Engineer: A tryptophan on a beta strand marks this site on the small subunit of nitrite reductase (NADH) from Pseudomonadota.

The target is: MSQSTTQRVESLTNTDAWQAVCEQRDLVSNSGVVVWHDGAQVALFYLPGVHGKTLYAVDNHDPQSGANVIGRGLVGSLKGDLVVASPIYKQHFRLEDGSCLEYPQQRLRVWPVRLNGGVVEVGVA

The starting nanobody is: QLQLVESGGGLVQAGGSMRLSCAASRNIGNDQVGWHRQAPGKQRELVAKIGKGLKYYADSVKGRFTISRDNTKNTVYLQMNSLKVEDTAVYYCAAFVQSEAKLYWGQGTQVTVSS

Folding the sequences together gives this model.
């Protein structure tokens, strides 16, 4: 029983657990697009002008306000980190790992995300 | 608000076919709609999902189930072919209304597949 459940979880965290959620053309440059994936709202940030990684996926749920608003947050750079600011209380979350600059106990879950032939796919967090 | 009403469930023999319908109370465009199922004693699982032309199927139903959308009727369908006893479950429709960032669920419809 636990092995079966563990195998399902391990399989879902495997690269084979990728699910198509939208197309690249549905993304909005320098803004969040929210999709429903694996029981959660996931905000997708497409940053094509940024050197290196251009696509990020984080929880849409703002742990401070309790509202599903992170995808509407303002994206910027602080001290070399790409961040999104909550539209409610303006705290900043790092897109790479979900950590909050102002409040160490706040964190957004970060989701694996990739482009596969013009299709955006999200994995298991 | 949005209401989702599932229909088309019932009793069917193994190997048979059935079509479920999920009627939305208003136009939801290309928003994601998914069919989930929950068998007794099991967790609810995603079976099929449709968005803007993109479809997803769980491995257990690929090749047997087809999801489709008719926006003129605000309805999403799940065509289930080659049904197996293990497909027995309550089937739920869910829609994610992106503009509201809100997930809506239907009440569910029972599908029972007898051997």
């Amino acid at each position: 029983m636990s092995q079966s459940t563990t195998q399902r979880v391990e399989s879902l965290t495997n690269t084979d657990a990728w699910q198509a959620v939208c197309e690249q053309r549905d993304l909005v440059s320098n803004s969040g697009v929210v999709v429903w994936h694996d029981g959660a709202q996931v905000a997708l940030f497409y940053l094509p002008g940024v050197h290196g990684k251009t696509l990020y996926a984080v929880d849409n749920h703002d742990p401070q306000s309790g509202a599903n608003v992170i995808g509407r947050g303002l994206v910027g750079s602080l001290k070399g980190d790409l961040v999104v600011a909550s539209p409610i209380y303006k705290q900043h979350f790092r897109l790479e790992d979900g950590s909050c600059l102002e409040y160490p106990q706040q964190r957004l879950r970060v989701w694996p995300v990739r482009l596969n032939g013009g299709v955006v796919e999200v994995g298991v967090a | 608000q949005l209401q989702l009403v599932e229909s088309g469930g019932g009793l069917v023999q193994a190997g048979g076919s059935m079509r479920l319908s999920c009627a939305a109370s208003r136009n939801i465009g290309n928003d994601q709609v998914g069919w989930h199922r929950q068998a007794p004693g099991k967790q609810r699982e995603l079976v099929a999902k449709i968005g803007k032309g993109l479809k997803y199927y769980a491995d257990s139903v690929k090749g047997r189930f087809t999801i489709s959308r008719d926006n003129t009727k605000n309805t999403v369908y799940l065509q289930m072919n080659s049904l197996k006893v293990e497909d027995t479950a309550v089937y739920y429709c869910a829609a994610f209304v992106q503009s509201e960032a809100k997930l809506y669920w239907g009440q569910g419809t029972q599908v029972t597949v007898s051997s």

How do they meet?

Analyst: The structures and every shift in binding are predictions, with no measurement behind them. Numbering runs sequentially along each chain, without an antibody scheme. Target Trp36 lies against binder Gln32, His36, Ala94, Phe96 and Leu103, while the binder's CDR2 loop faces the target stretch from Gln19 to Asp26. Each variant is compared with its parent, the best design so far.

Engineer: What does Leu54→Phe/Tyr56→His do in CDR2?

Analyst: The predicted effect is negative. Leucine rests against target Cys22 and Glu23, whereas phenylalanine covers Ala20, Val21 and Cys22 in a shifted pose. Histidine keeps tyrosine's contact with target Gln19, and binder Lys49 gains a hydrogen bond to the Ala20 backbone. These contacts don't explain the loss.

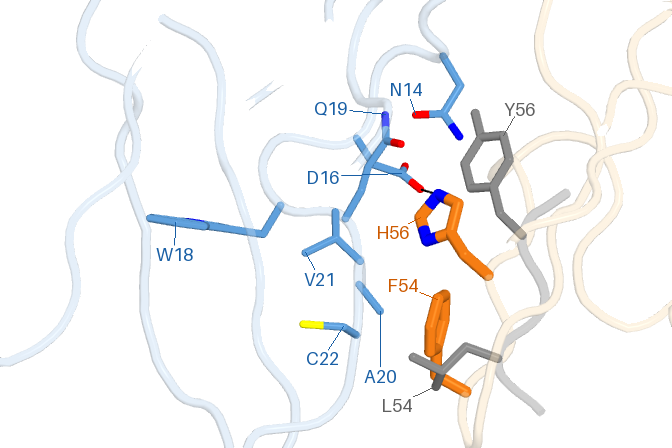
Leu54→Phe/Tyr56→His, with old side chains in gray, new ones in orange, and target residues including Gln19, Ala20, Val21 and Cys22 in blue. The close-ups each come from a single predicted structure, whose polar contacts are dashed; a bond that most other predictions lack is treated as absent in the text.

Engineer: And Lys52→Thr, in the same loop?

Analyst: It has a negative predicted effect. Lysine forms a salt bridge with target Asp26, despite the like charge of Arg25 nearby. The binder shifts, and the short, neutral threonine only grazes Glu23 and Asp26, suggesting that reach and charge matter here.

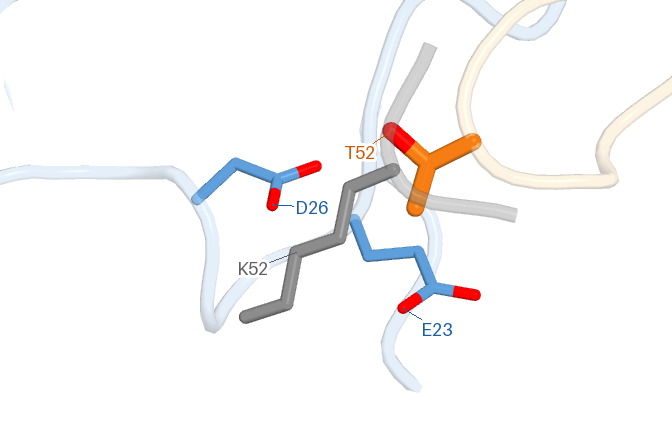
Lys52→Thr beside target Glu23 and Asp26.

Engineer: What about Leu54→Lys/Ala101→His, spanning CDR2 and CDR3?

Analyst: The prediction is strongly negative, with no reliable placement of the binder. In the parent, Leu54 meets target Cys22 and Glu23, and the Ala101 backbone hydrogen-bonds to target Gln41. Either the new charge at 54 or the added bulk at 101 could be responsible.

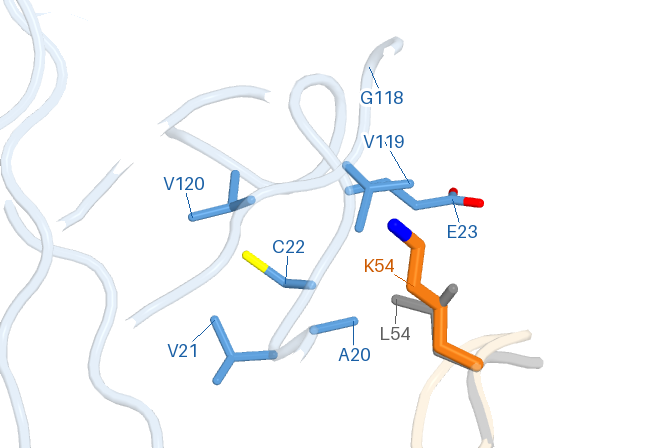
Leu54→Lys, overlaid on the parent's pose, near target Cys22, Glu23 and Val119.

Engineer: How does Tyr56→Pro/Phe96→Leu fare?

Analyst: Its predicted effect is strongly negative, and the pose is uncertain. Two aromatic rings go: Tyr56 from target Gln19, and CDR3's Phe96 from target Val34, Val35, Trp36 and Gln41. Leucine offers less surface and proline restricts the backbone, but their contributions can't be separated.

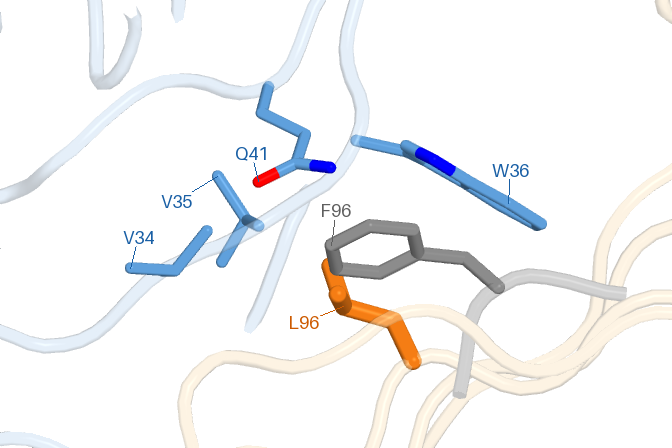
Phe96→Leu with target Val34, Val35, Trp36 and Gln41.

Engineer: Suppose the only swap is Phe96→Ser.

Analyst: That gives a large negative predicted effect. A small polar serine probably cannot replace a ring spread over the target's hydrophobic Val34 to Trp36 segment, though there is no dependable pose to inspect.

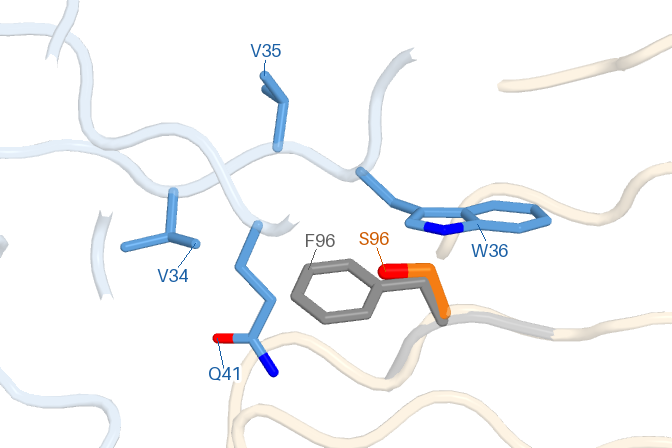
Phe96→Ser, overlaid on the parent's pose, by target Val34, Val35, Trp36 and Gln41.

Engineer: What happens with Tyr56→Phe?

Analyst: The effect is predicted to be negative. Both rings lie against target Gln19, so the contacts leave this unexplained. Only the hydroxyl differs, which suggests it contributes something.

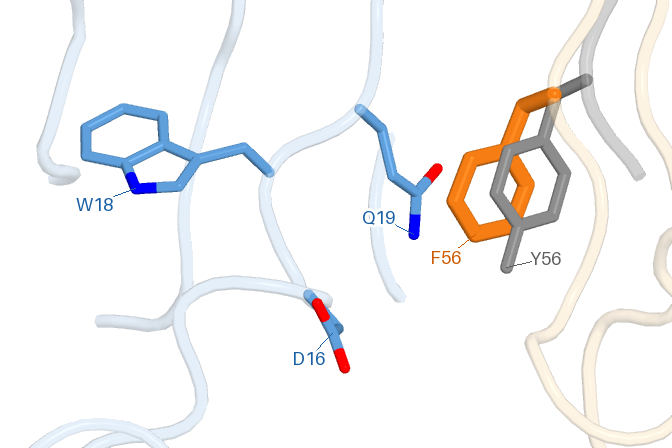
Tyr56→Phe near target Asp16, Trp18 and Gln19.

Engineer: And Lys52→Arg?

Analyst: The predicted effect is positive, and this variant becomes the parent. Arginine keeps the salt bridge to target Asp26 and adds packing against Arg25. Its flat guanidinium group can lie against another arginine despite their like charges, which may explain the gain. As the pose adjusts, binder Leu54 picks up target Ala20, and binder Gln98 loses its hydrogen bond to the target's Val34 backbone.

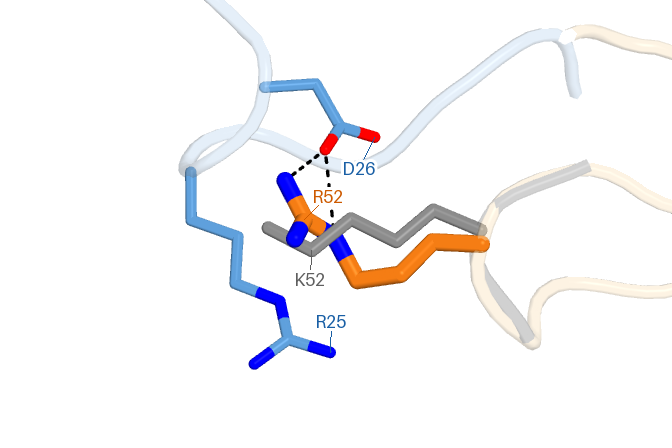
Lys52→Arg beside target Arg25 and Asp26.

Engineer: In CDR3, what comes of Gln98→Arg/Leu103→Val?

Analyst: A positive predicted effect, so both swaps join Arg52 in the parent. Gln98 only brushes target Val33 and Val34, while arginine's long chain settles against both. Valine maintains leucine's contact with target Trp36. The binder repositions, its Gln32 and His36 gain packing with that tryptophan, and its Arg52 adds a salt bridge to target Glu23. Neither swap can be credited alone.

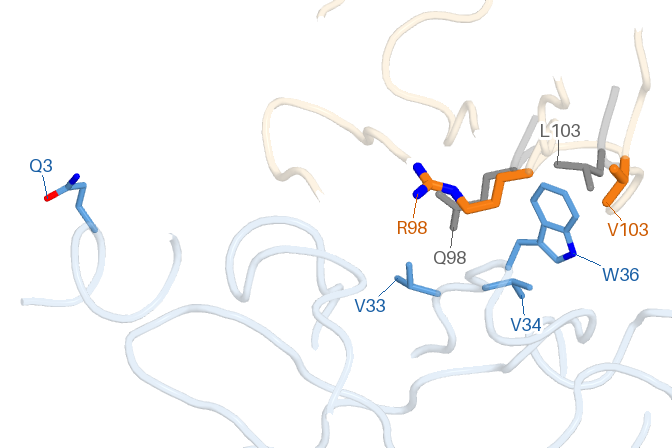
Gln98→Arg/Leu103→Val with target Val33, Val34 and Trp36.

Engineer: How about Lys55→Pro/Ala101→Phe?

Analyst: This pair is strongly negative in the prediction, and its pose is unresolved. The parent's Lys55, in CDR2, has no lasting target contact, while Ala101 bonds through its backbone to target Gln41. Proline might distort CDR2, or phenylalanine might crowd that bond.

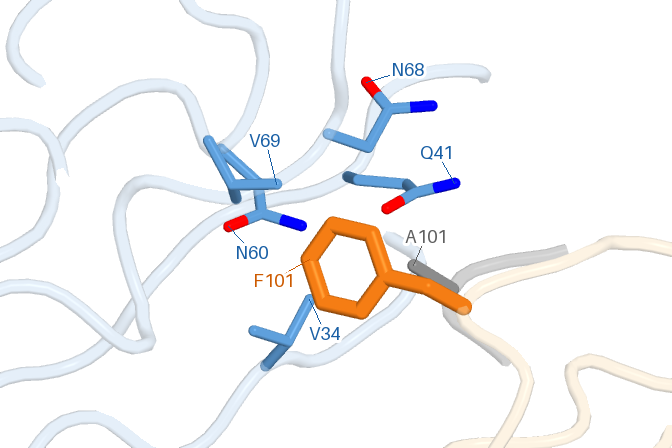
Ala101→Phe, overlaid on the parent's pose, near target Gln41, Asn60 and Asn68.

Engineer: What does Phe96→Trp give?

Analyst: A strongly negative predicted effect. The larger ring reaches the same target residues, Val34, Val35, Trp36 and Gln41, but binder Gln32 loses its packing against Val35 and Trp36. The extra bulk may be displacing a neighbor.

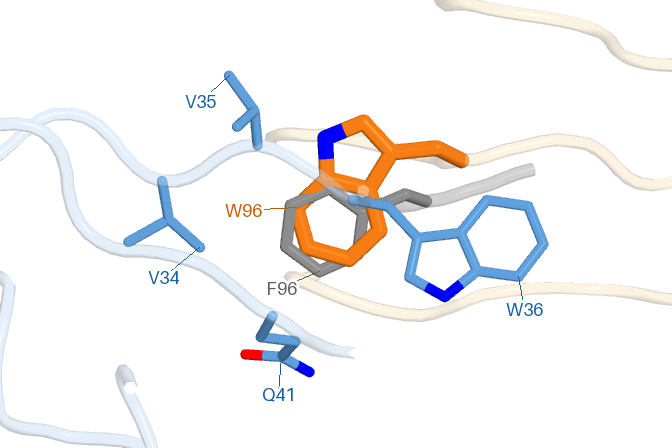
Phe96→Trp against target Val34, Val35, Trp36 and Gln41.

Engineer: And Lys55→Pro by itself?

Analyst: Alone, its predicted effect is strongly negative. Neither residue holds a stable target contact, yet the binder moves: its Leu54 leaves target Ala20 and Cys22, and its Gln32 leaves Val35. Proline's constrained backbone and missing amide hydrogen probably alter how the loop presents its other residues.

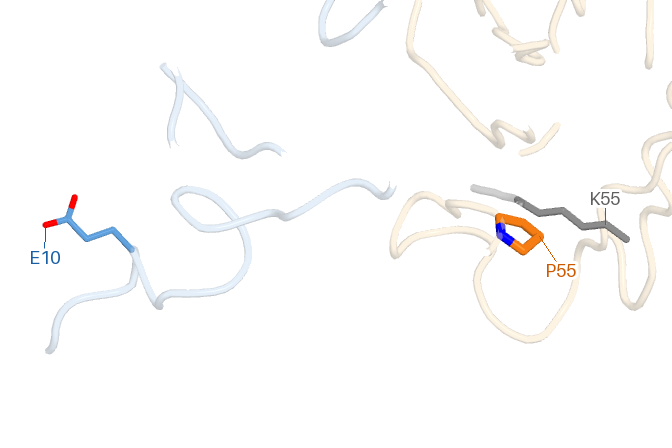
Lys55→Pro with target Glu10.

Engineer: What about Leu54→Val/Lys55→Pro?

Analyst: Together they have a large negative predicted effect. Leucine contacts target Ala20, Cys22 and Val119, while valine here scarcely reaches Ala20, and position 55 still has no steady partner. Binder Arg52 gains packing with target Glu23 and Asp26 but loses its Glu23 salt bridge, and binder Gln32 loses Val35. Given its result alone, proline is the likely cause.

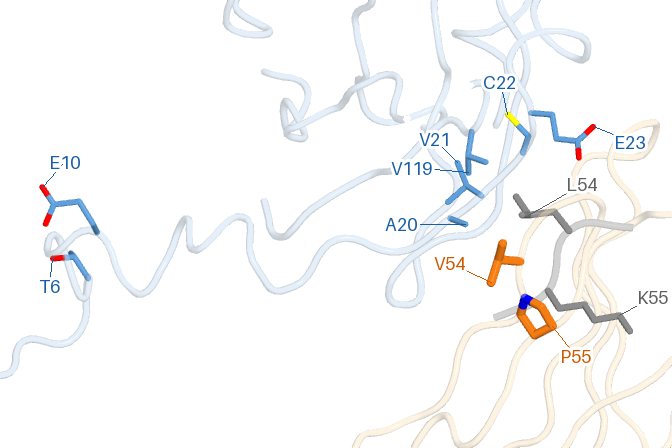
Leu54→Val/Lys55→Pro near target Ala20, Cys22, Glu23 and Val119.

Engineer: Staying in CDR2, how does Lys49→Ile/Lys55→Asn do?

Analyst: The predicted effect is strongly negative, leaving no trustworthy pose. The parent's Lys49 hydrogen-bonds to target Gln19 and the Trp36 backbone, which isoleucine's side chain cannot do. That is a plausible cause, although asparagine at 55 may also disturb the loop.

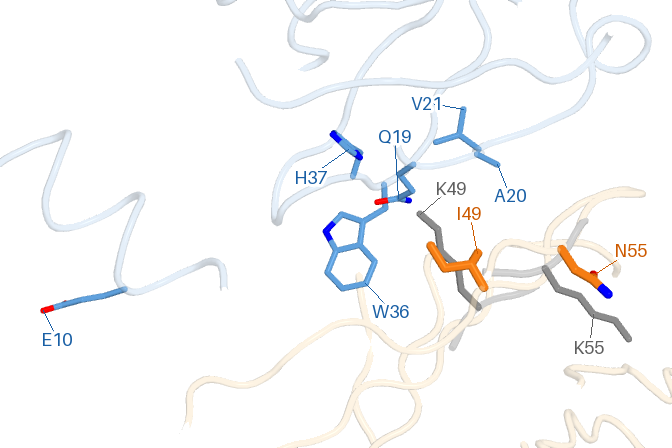
Lys49→Ile/Lys55→Asn with target Glu10, Gln19 and Trp36.

Engineer: And Arg98→Asn/Lys102→Leu in CDR3?

Analyst: The prediction comes out strongly negative. Asparagine trades arginine's packing across target Val33 and Val34 for a hydrogen bond to the Val34 backbone. Position 102 merely skims target Gln41 either way. Lost packing may outweigh the new bond, but the variant also removes two positive charges.

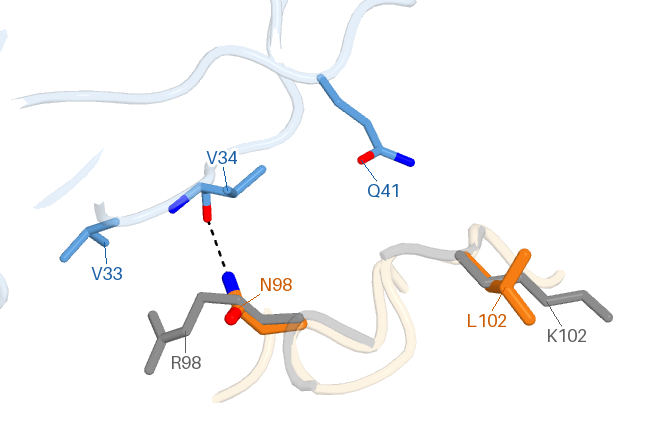
Arg98→Asn/Lys102→Leu beside target Val33, Val34 and Gln41.

Engineer: What follows from Arg52→Lys/Lys55→Pro?

Analyst: A large negative effect is predicted, and the binder's position is unclear. The parent's Arg52 bridges to target Glu23 and Asp26 and leans on Arg25. Lysine keeps the charge without the flat end group, but the proline could account for the loss unaided.

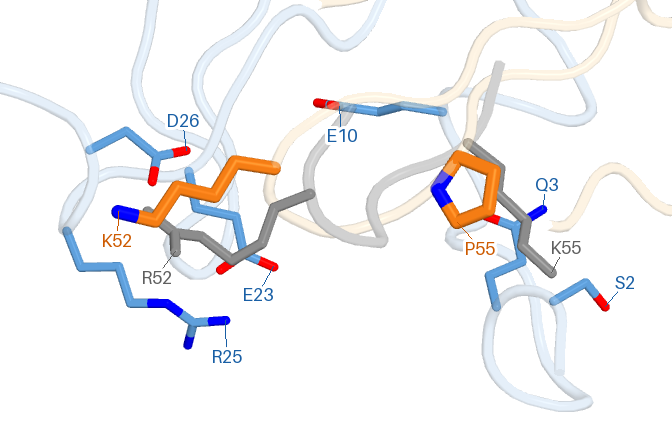
Arg52→Lys/Lys55→Pro near target Glu23, Arg25 and Asp26.

Engineer: How does Phe96→Gly compare?

Analyst: Its predicted effect is strongly negative, with no convincing pose. Glycine removes the whole side chain covering target Val34, Val35, Trp36 and Gln41, likely leaving a gap and loosening CDR3.

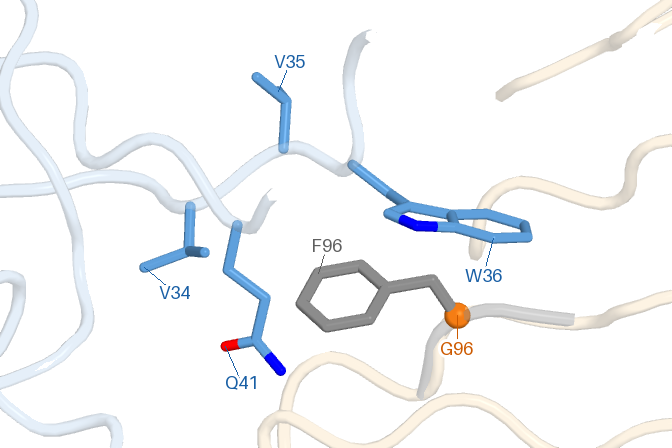
Phe96→Gly, overlaid on the parent's pose, by target Val34, Val35, Trp36 and Gln41.

Engineer: And Leu54→Val by itself?

Analyst: The predicted effect is positive, and the swap is kept. Valine retains target Ala20 and Cys22 and exchanges Val119 for Val21. Binder Arg52 gains contact with Cys22, giving up both its Glu23 salt bridge and its closeness to the positive Arg25. The compact branched side chain may fit this strand better, a benefit apparently hidden when proline sits next to it.

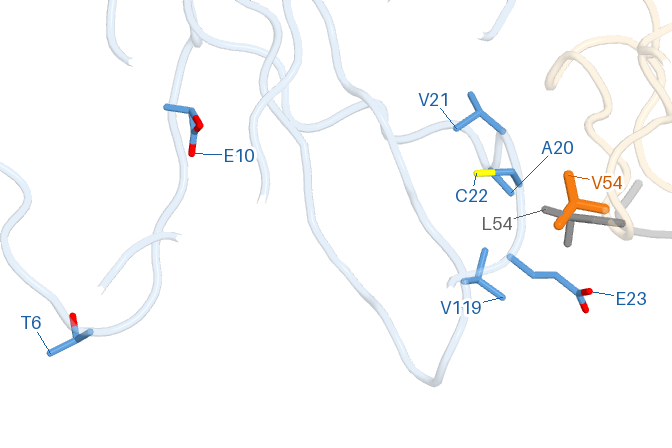
Leu54→Val with target Ala20, Val21, Cys22 and Val119.

Engineer: Which design is best overall?

Analyst: The one carrying Lys52→Arg/Leu54→Val/Gln98→Arg/Leu103→Val. Relative to the start, the predicted effect is strongly positive, and the interface is modelled with confidence.

Its sequence is: QLQLVESGGGLVQAGGSMRLSCAASRNIGNDQVGWHRQAPGKQRELVAKIGRGVKYYADSVKGRFTISRDNTKNTVYLQMNSLKVEDTAVYYCAAFVRSEAKVYWGQGTQVTVSS

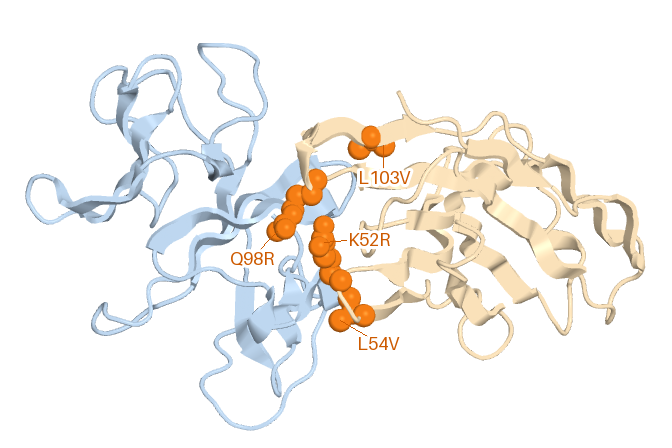
The whole final complex, with the target pale blue, the binder pale orange, and side chains that differ from the start as orange spheres.

Engineer: So what does this target want from a binder?

Analyst: The predictions favor enclosing target Trp36 with binder Gln32, His36, Ala94, Phe96, Val103 and Trp105. At 96 they prefer phenylalanine to both tiny residues and the larger tryptophan. Hydrogen bonds accompany that packing, from binder Gln32 and Lys49 to the target's Trp36 backbone, and from the binder's Ala101 backbone to target Gln41.

Around this core, they favor a compact hydrophobic valine at 54 against target Ala20 to Cys22, tyrosine at 56 against Gln19, and arginine at 52, whose clearest final contact is Cys22. Arginine at 98 lies along target Val34, though its support comes only from paired swaps.

They disfavor proline at 55, threonine at 52 and losing the hydroxyl at 56. Bulky residues at 101, lysine at 54 and isoleucine at 49 also look risky, but each appears only alongside another swap.